Side-chain changes in a minibinder for a Dopa 4,5-dioxygenase family protein

The starting design is an 80-residue minibinder that sits mainly against the loops of its target, a Dopa 4,5-dioxygenase family protein from Bacteriovoracales.

Target sequence: MNITVLDYHVHLYYDENSIEFAKDLAHRCKEKFPIEIWHFHEKFVGPHPMWSVQLSVQTADFGRVFEWITLNHKHLIVFTHPNTGDDLLDHTDHAIWLGKSLDLNIDIFKKA

Starting design: QNNRGMSEEKFSELITGLDEVAEALESSPDPDRRGLARLADIGAMYLSGYPPEPLPDDFDWAAFERGLRAFIRFARRVAQ

Binder Asn2 and Asn3 lie against target Trp38, and Asn3 hydrogen-bonds to target Glu36. In the binder's first helix, Glu8 meets target Lys30 and Ile37, while Phe11, Ser12 and Ile15 gather around target His39. Binder Asp19 and Asp41 form salt bridges with target Lys43. Binder Tyr50, in a loop, rests on target Gly46, Pro47, His48 and Phe109 and hydrogen-bonds to that histidine.

All structures here are models, and every effect on binding is a prediction drawn from them, not a measurement. Each variant is compared with its parent, the best design so far.

What happens when N2L and Y50F are made together?

Prediction: The variant scores far below the parent and is dropped. Leucine replaces an amide beside target Trp38, and phenylalanine lacks the hydroxyl for bonding to target His48. No reliable binding arrangement emerges, and the two effects cannot be separated.

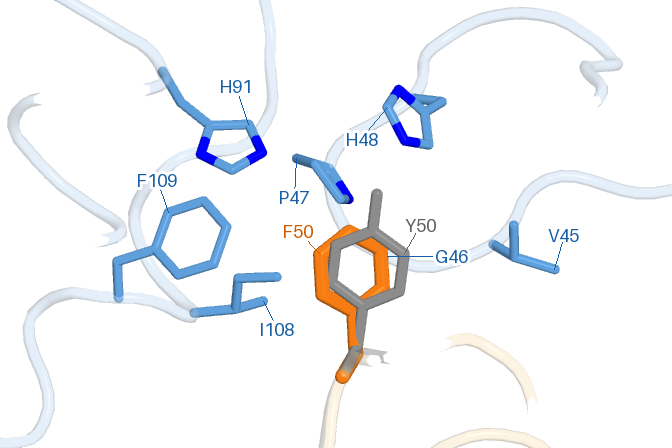
Y50F overlaid on the parent's pose near target Pro47, His48 and Phe109, with the old side chain gray, the new one orange and target residues blue. These views use one predicted model apiece and draw its polar contacts as dashes; the text counts only contacts that most of the models share.

What does Y50G do in the binder's loop?

Prediction: It is predicted to be severely damaging, and the binder's placement becomes uncertain. Glycine removes the ring that covers target Gly46, Pro47 and Phe109, and it may also loosen the loop.

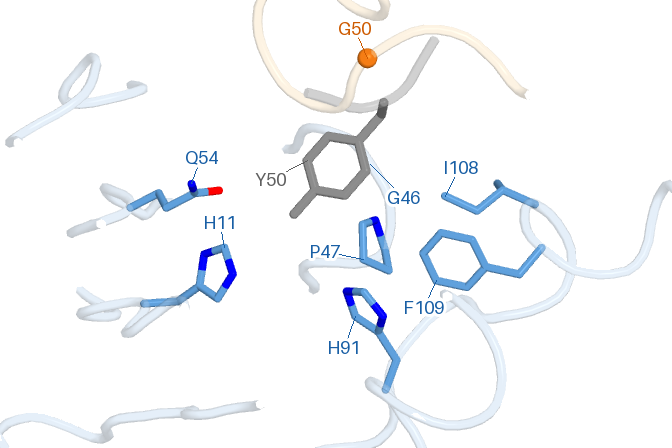
Y50G overlaid on the parent's pose, with target Gly46, Pro47 and Phe109.

How does Y50E fare?

Prediction: It underperforms in silico, with no dependable bound model. Glutamate can accept hydrogen bonds, but its charged end is probably a poor substitute for a ring on this largely nonpolar patch.

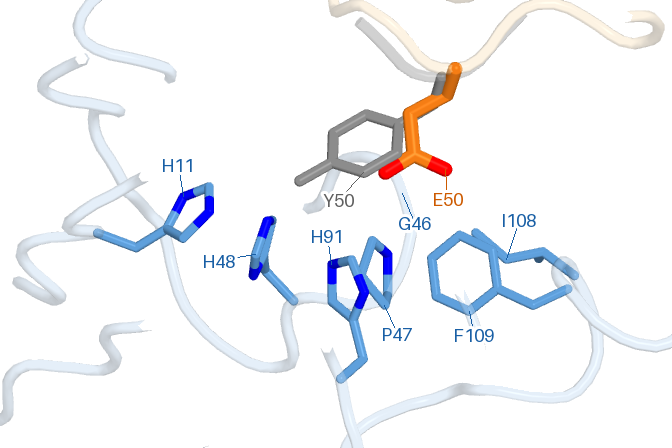
Y50E superimposed on the parent's pose beside target Pro47, His48 and Phe109.

What follows from E8P, near the start of the first helix?

Prediction: The change is predicted to be advantageous, and this variant becomes the parent. Binder Glu8 forms a salt bridge with target Lys30 and lies against target Ile37, hydrogen-bonding to its backbone. Proline trades these for packing against target Glu36 and Trp38. The binder shifts, and its Tyr50 gains packing with target Ile108 while losing it with His48. Proline often suits a helix's first turn, so rigidity and a compact fit may both help.

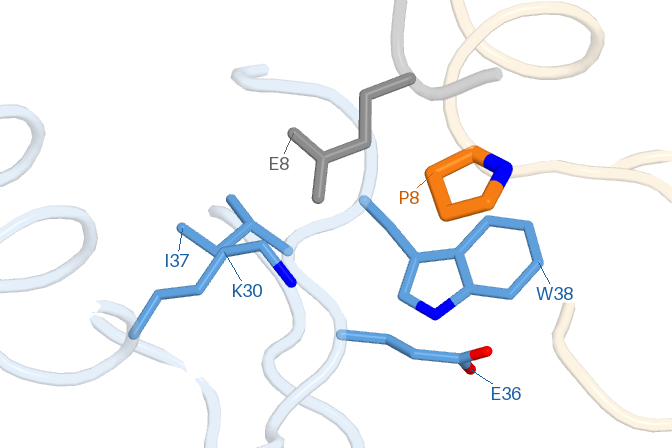
E8P with target Lys30, Glu36, Ile37 and Trp38.

Does Q1N, at the binder's amino terminus, make a difference?

Prediction: It scores about level with the parent and is not kept. Glutamine only grazes target Trp38, and the shorter asparagine is just as loosely engaged with target His9, Trp38 and Gln54.

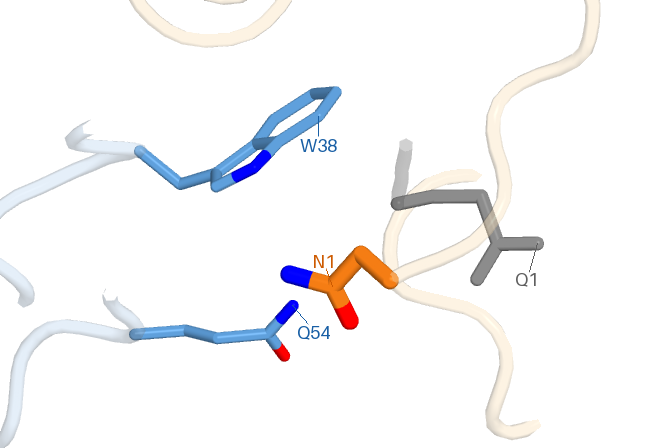
Q1N near target Trp38 and Gln54.

What about S12N in the first helix?

Prediction: This variant is expected to be a much weaker binder and cannot be placed with confidence. Binder Ser12 sits against target His39 and hydrogen-bonds to it. Asparagine is also polar, but its larger amide probably cannot fit the same close geometry.

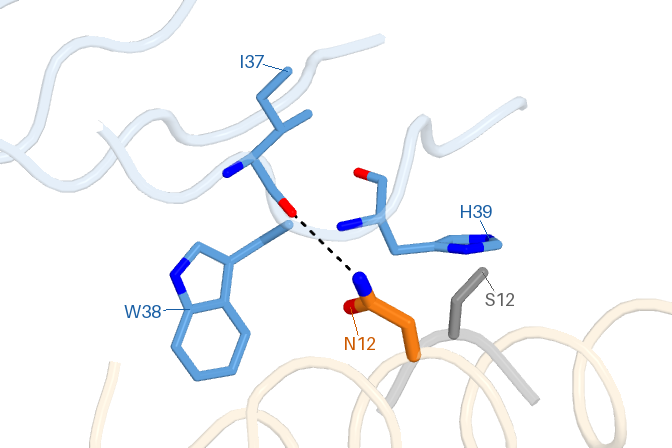
S12N beside target Ile37, Trp38 and His39.

What comes of pairing Q1N with M6I?

Prediction: The pair outperforms the parent in silico, and both changes carry forward. Binder Asn1 brushes target Asp7, Trp38, Ser56 and Asn83, while binder Ile6, like the methionine before it, only skims target Trp38. Since Q1N alone is neutral, the gain seems to need M6I, by itself or in combination. These faint contacts do not explain it.

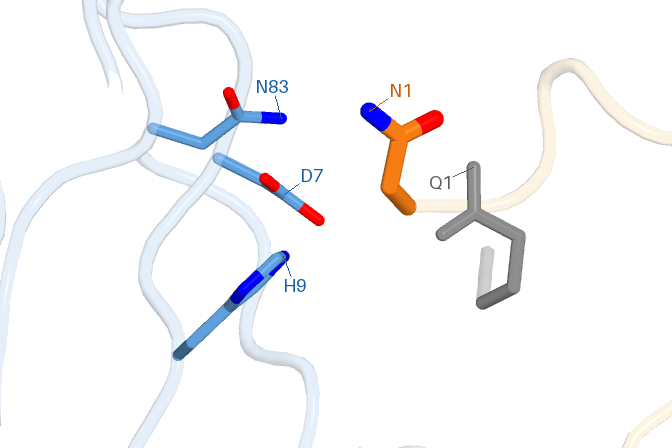
Q1N near target Asp7, His9 and Asn83, with the old binder overlaid on the new pose.

How does the new parent respond to Y50H?

Prediction: The variant scores far below it, with no trustworthy placement. Binder Tyr50 here lies against target Val45, Gly46, Pro47, Ile108 and Phe109 and hydrogen-bonds to target His48. Histidine is aromatic too, but may be too small and polar for this surface.

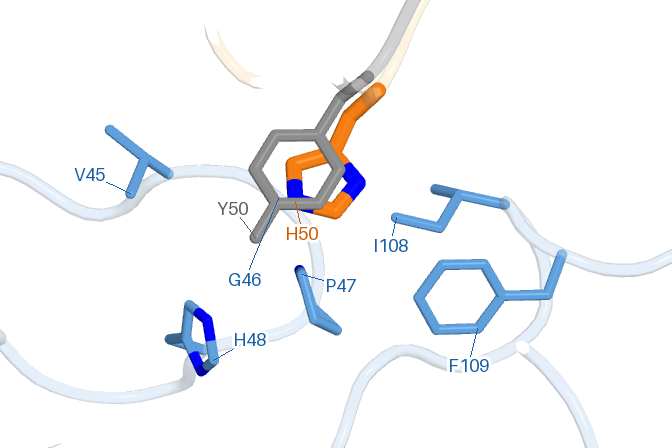
Y50H among target Val45, Pro47, His48, Ile108 and Phe109.

What is the effect of D41Y in the second helix?

Prediction: It is expected to give a weaker binder. The salt bridge from binder Asp41 to target Lys43 gives way to a glancing contact, suggesting that charge is worth more here than bulk.

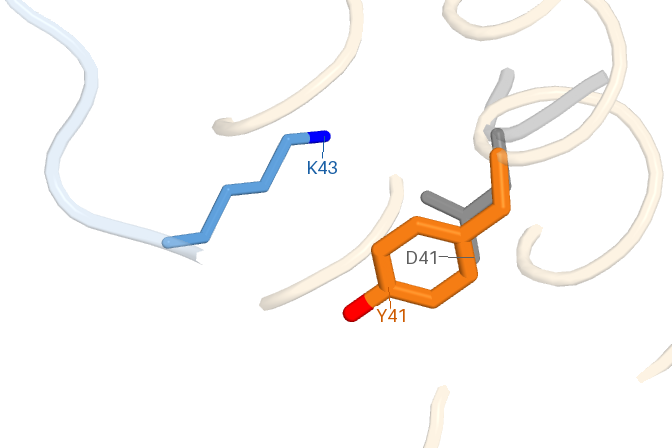
D41Y next to target Lys43.

How do P8R and D19E fare together?

Prediction: They underperform badly in silico, leaving the complex uncertain. Arginine replaces the proline set against target Glu36 and Trp38, and glutamate lengthens the acidic side chain paired with target Lys43. Either could be responsible.

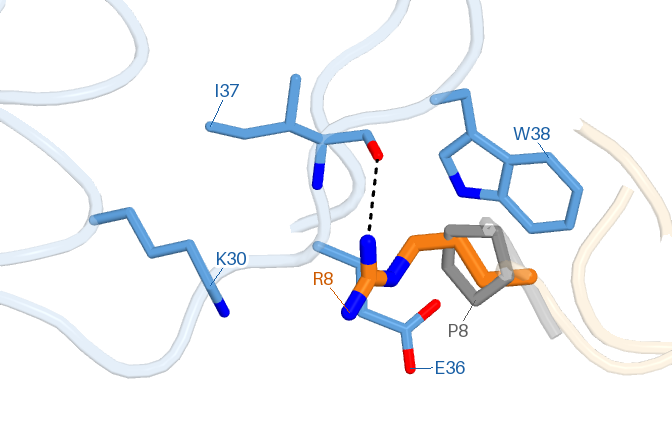
P8R with target Lys30, Glu36, Ile37 and Trp38.

What do N1D and R4Q do to the binder's opening loop?

Prediction: Together they are predicted to be damaging. Binder Asn1 and Arg4 both lightly touch target Trp38, and neither replacement holds a lasting target contact. The more negative loop may be less welcome near target Asp7, though neither change is tested alone.

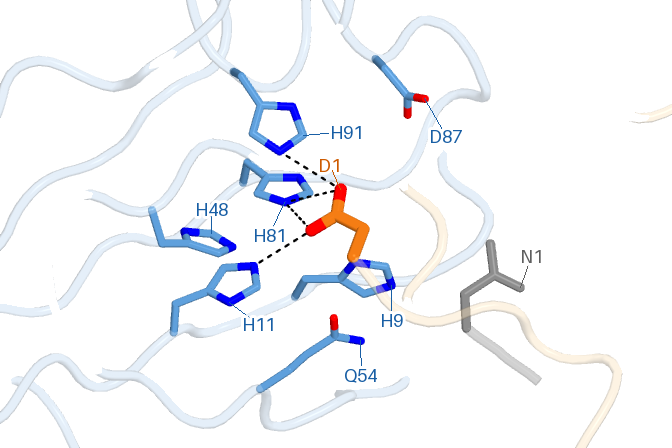
N1D with target His9, His11, Gln54 and Asp87, the old binder overlaid on the new pose.

What does Y50G do in the current parent?

Prediction: It again scores far lower, with no reliable bound arrangement. The changes near the binder's amino terminus apparently cannot make up for losing the ring against target Pro47, Ile108 and Phe109.

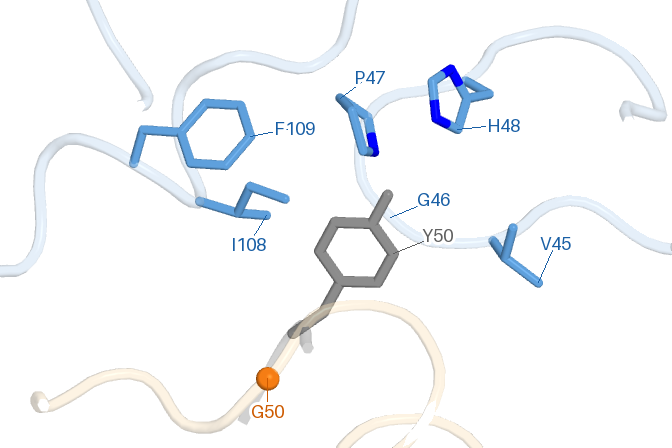
Y50G overlaid on the parent's pose near target Val45, Pro47, Ile108 and Phe109.

How about S7D, just before the first helix?

Prediction: It scores below the parent. Serine and aspartate both make only marginal contact with target Trp38, so the contacts leave the loss unexplained.

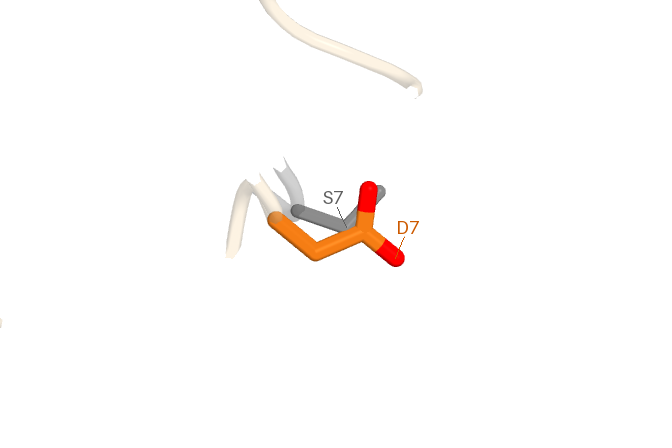
S7D, with no target residue near enough to draw.

What happens with Y50F alone?

Prediction: It is predicted to be tolerated, roughly matching the parent, which stays in place. Phenylalanine loses the hydrogen bond to target His48 and the contact with Val45, but still covers target Gly46, Pro47, Ile108 and Phe109. The ring therefore seems to matter more than the hydroxyl. This casts suspicion on N2L in the earlier pair, although that variant has a different parent.

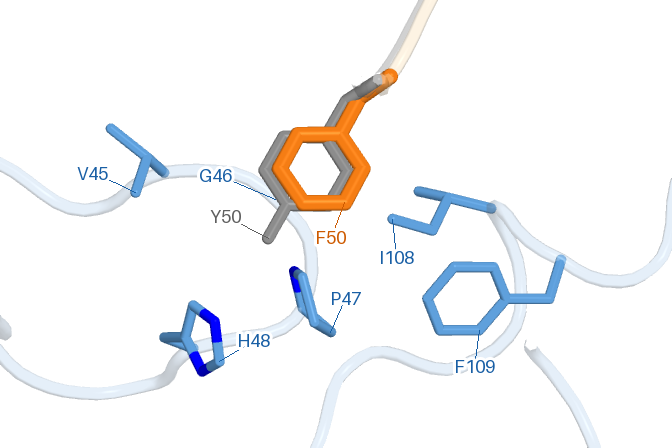
Y50F among target Gly46, Pro47, His48, Ile108 and Phe109.

How does P8F compare with the parent?

Prediction: It is expected to be a far weaker binder, and its position on the target is unresolved. Phenylalanine could in principle stack on target Trp38, but it may be too bulky for the spot proline occupies, and it lacks proline's backbone restraint.

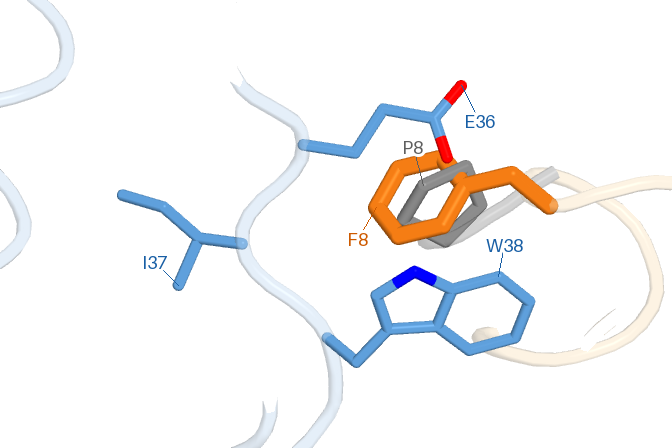
P8F beside target Glu36, Ile37 and Trp38.

And P8R by itself?

Prediction: It is predicted to be highly damaging even without D19E, and yields no convincing complex. Any attraction to target Glu36 apparently fails to repay the loss of proline's compact packing.

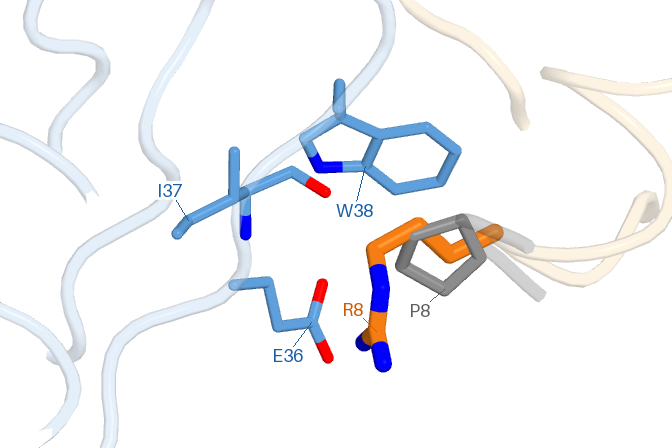
P8R beside target Glu36, Ile37 and Trp38.

What does G35L do in the second helix?

Prediction: It performs much like the parent in silico and is not adopted. Neither glycine nor leucine makes sustained contact with the target, which fits the lack of effect.

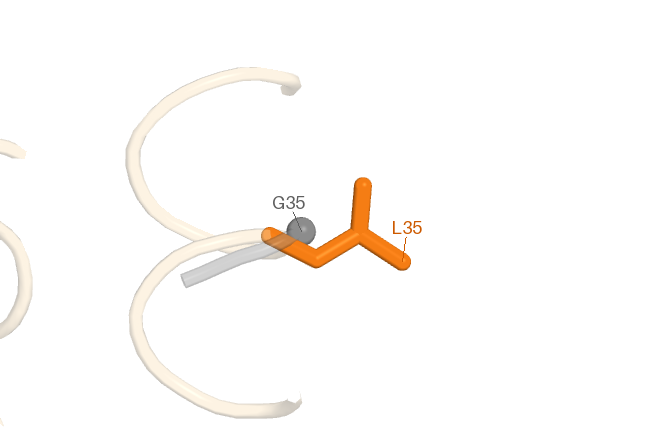
G35L, with no target residue within drawing range.

What results from combining P8M and D19H?

Prediction: The variant scores far below the parent and has no well-defined placement. Flexible methionine replaces proline beside target Trp38, and histidine removes a negative charge that pairs with target Lys43. Both are plausible costs, but their shares are unknown.

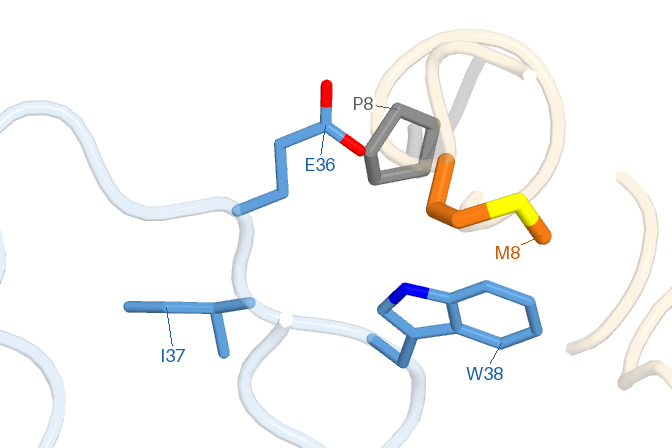
P8M near target Glu36, Ile37 and Trp38.

What is the effect of F11A in the first helix?

Prediction: It outperforms the parent in silico by a wide margin and is kept. Binder Phe11 lies against target Trp38 and His39, whereas alanine meets only Trp38. Binder Arg4 now settles against target Trp38 and hydrogen-bonds to target Gln54, and binder Tyr50 regains packing with target His48 while leaving Ile108. The large ring may have been obstructing a better fit for its neighbors.

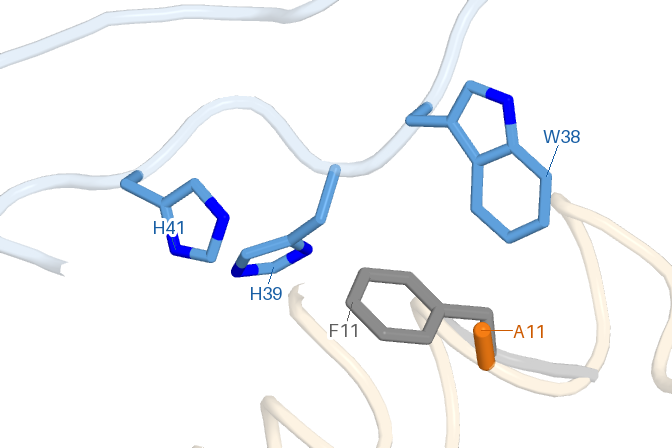
F11A with target Trp38, His39 and His41.

This variant is the best overall. It carries Q1N, M6I, E8P and F11A, scores far above the starting design, and has a confidently modeled interface.

Final design: NNNRGISPEKASELITGLDEVAEALESSPDPDRRGLARLADIGAMYLSGYPPEPLPDDFDWAAFERGLRAFIRFARRVAQ

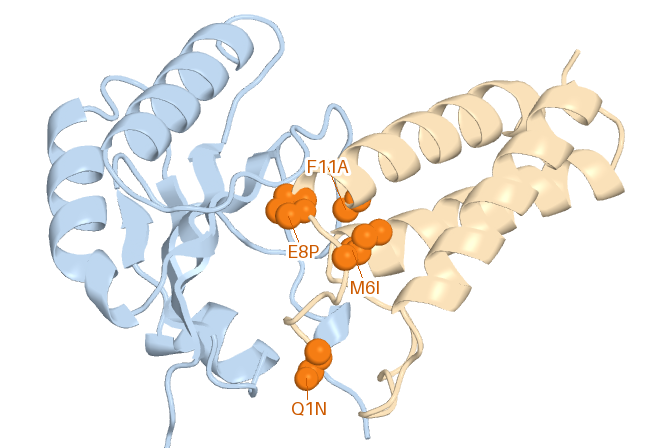
The whole final complex, with the target pale blue, the binder pale orange and side chains that differ from the start as orange spheres.

What does this target want from a binder?

Around target Trp38, the predictions favor compact side chains, with proline at binder position 8 and alanine at 11. In that setting, binder Arg4 reaches target Trp38 and Gln54, and binder Asn2 meets target His9 and Asn83. At target His39 they favor the small hydrogen-bonding serine at position 12, alongside binder Ile15, which is never varied. Target Lys43 pairs with aspartates at binder positions 19 and 41, though only 41 is tested alone. The patch around target Pro47 favors a large, mostly nonpolar aromatic ring at position 50, either tyrosine or phenylalanine.

On the binder, the predictions argue against phenylalanine or arginine at 8, phenylalanine at 11, asparagine at 12, tyrosine at 41, and glycine, glutamate or histidine at 50. More tentatively, they also disfavor making the opening loop more negative.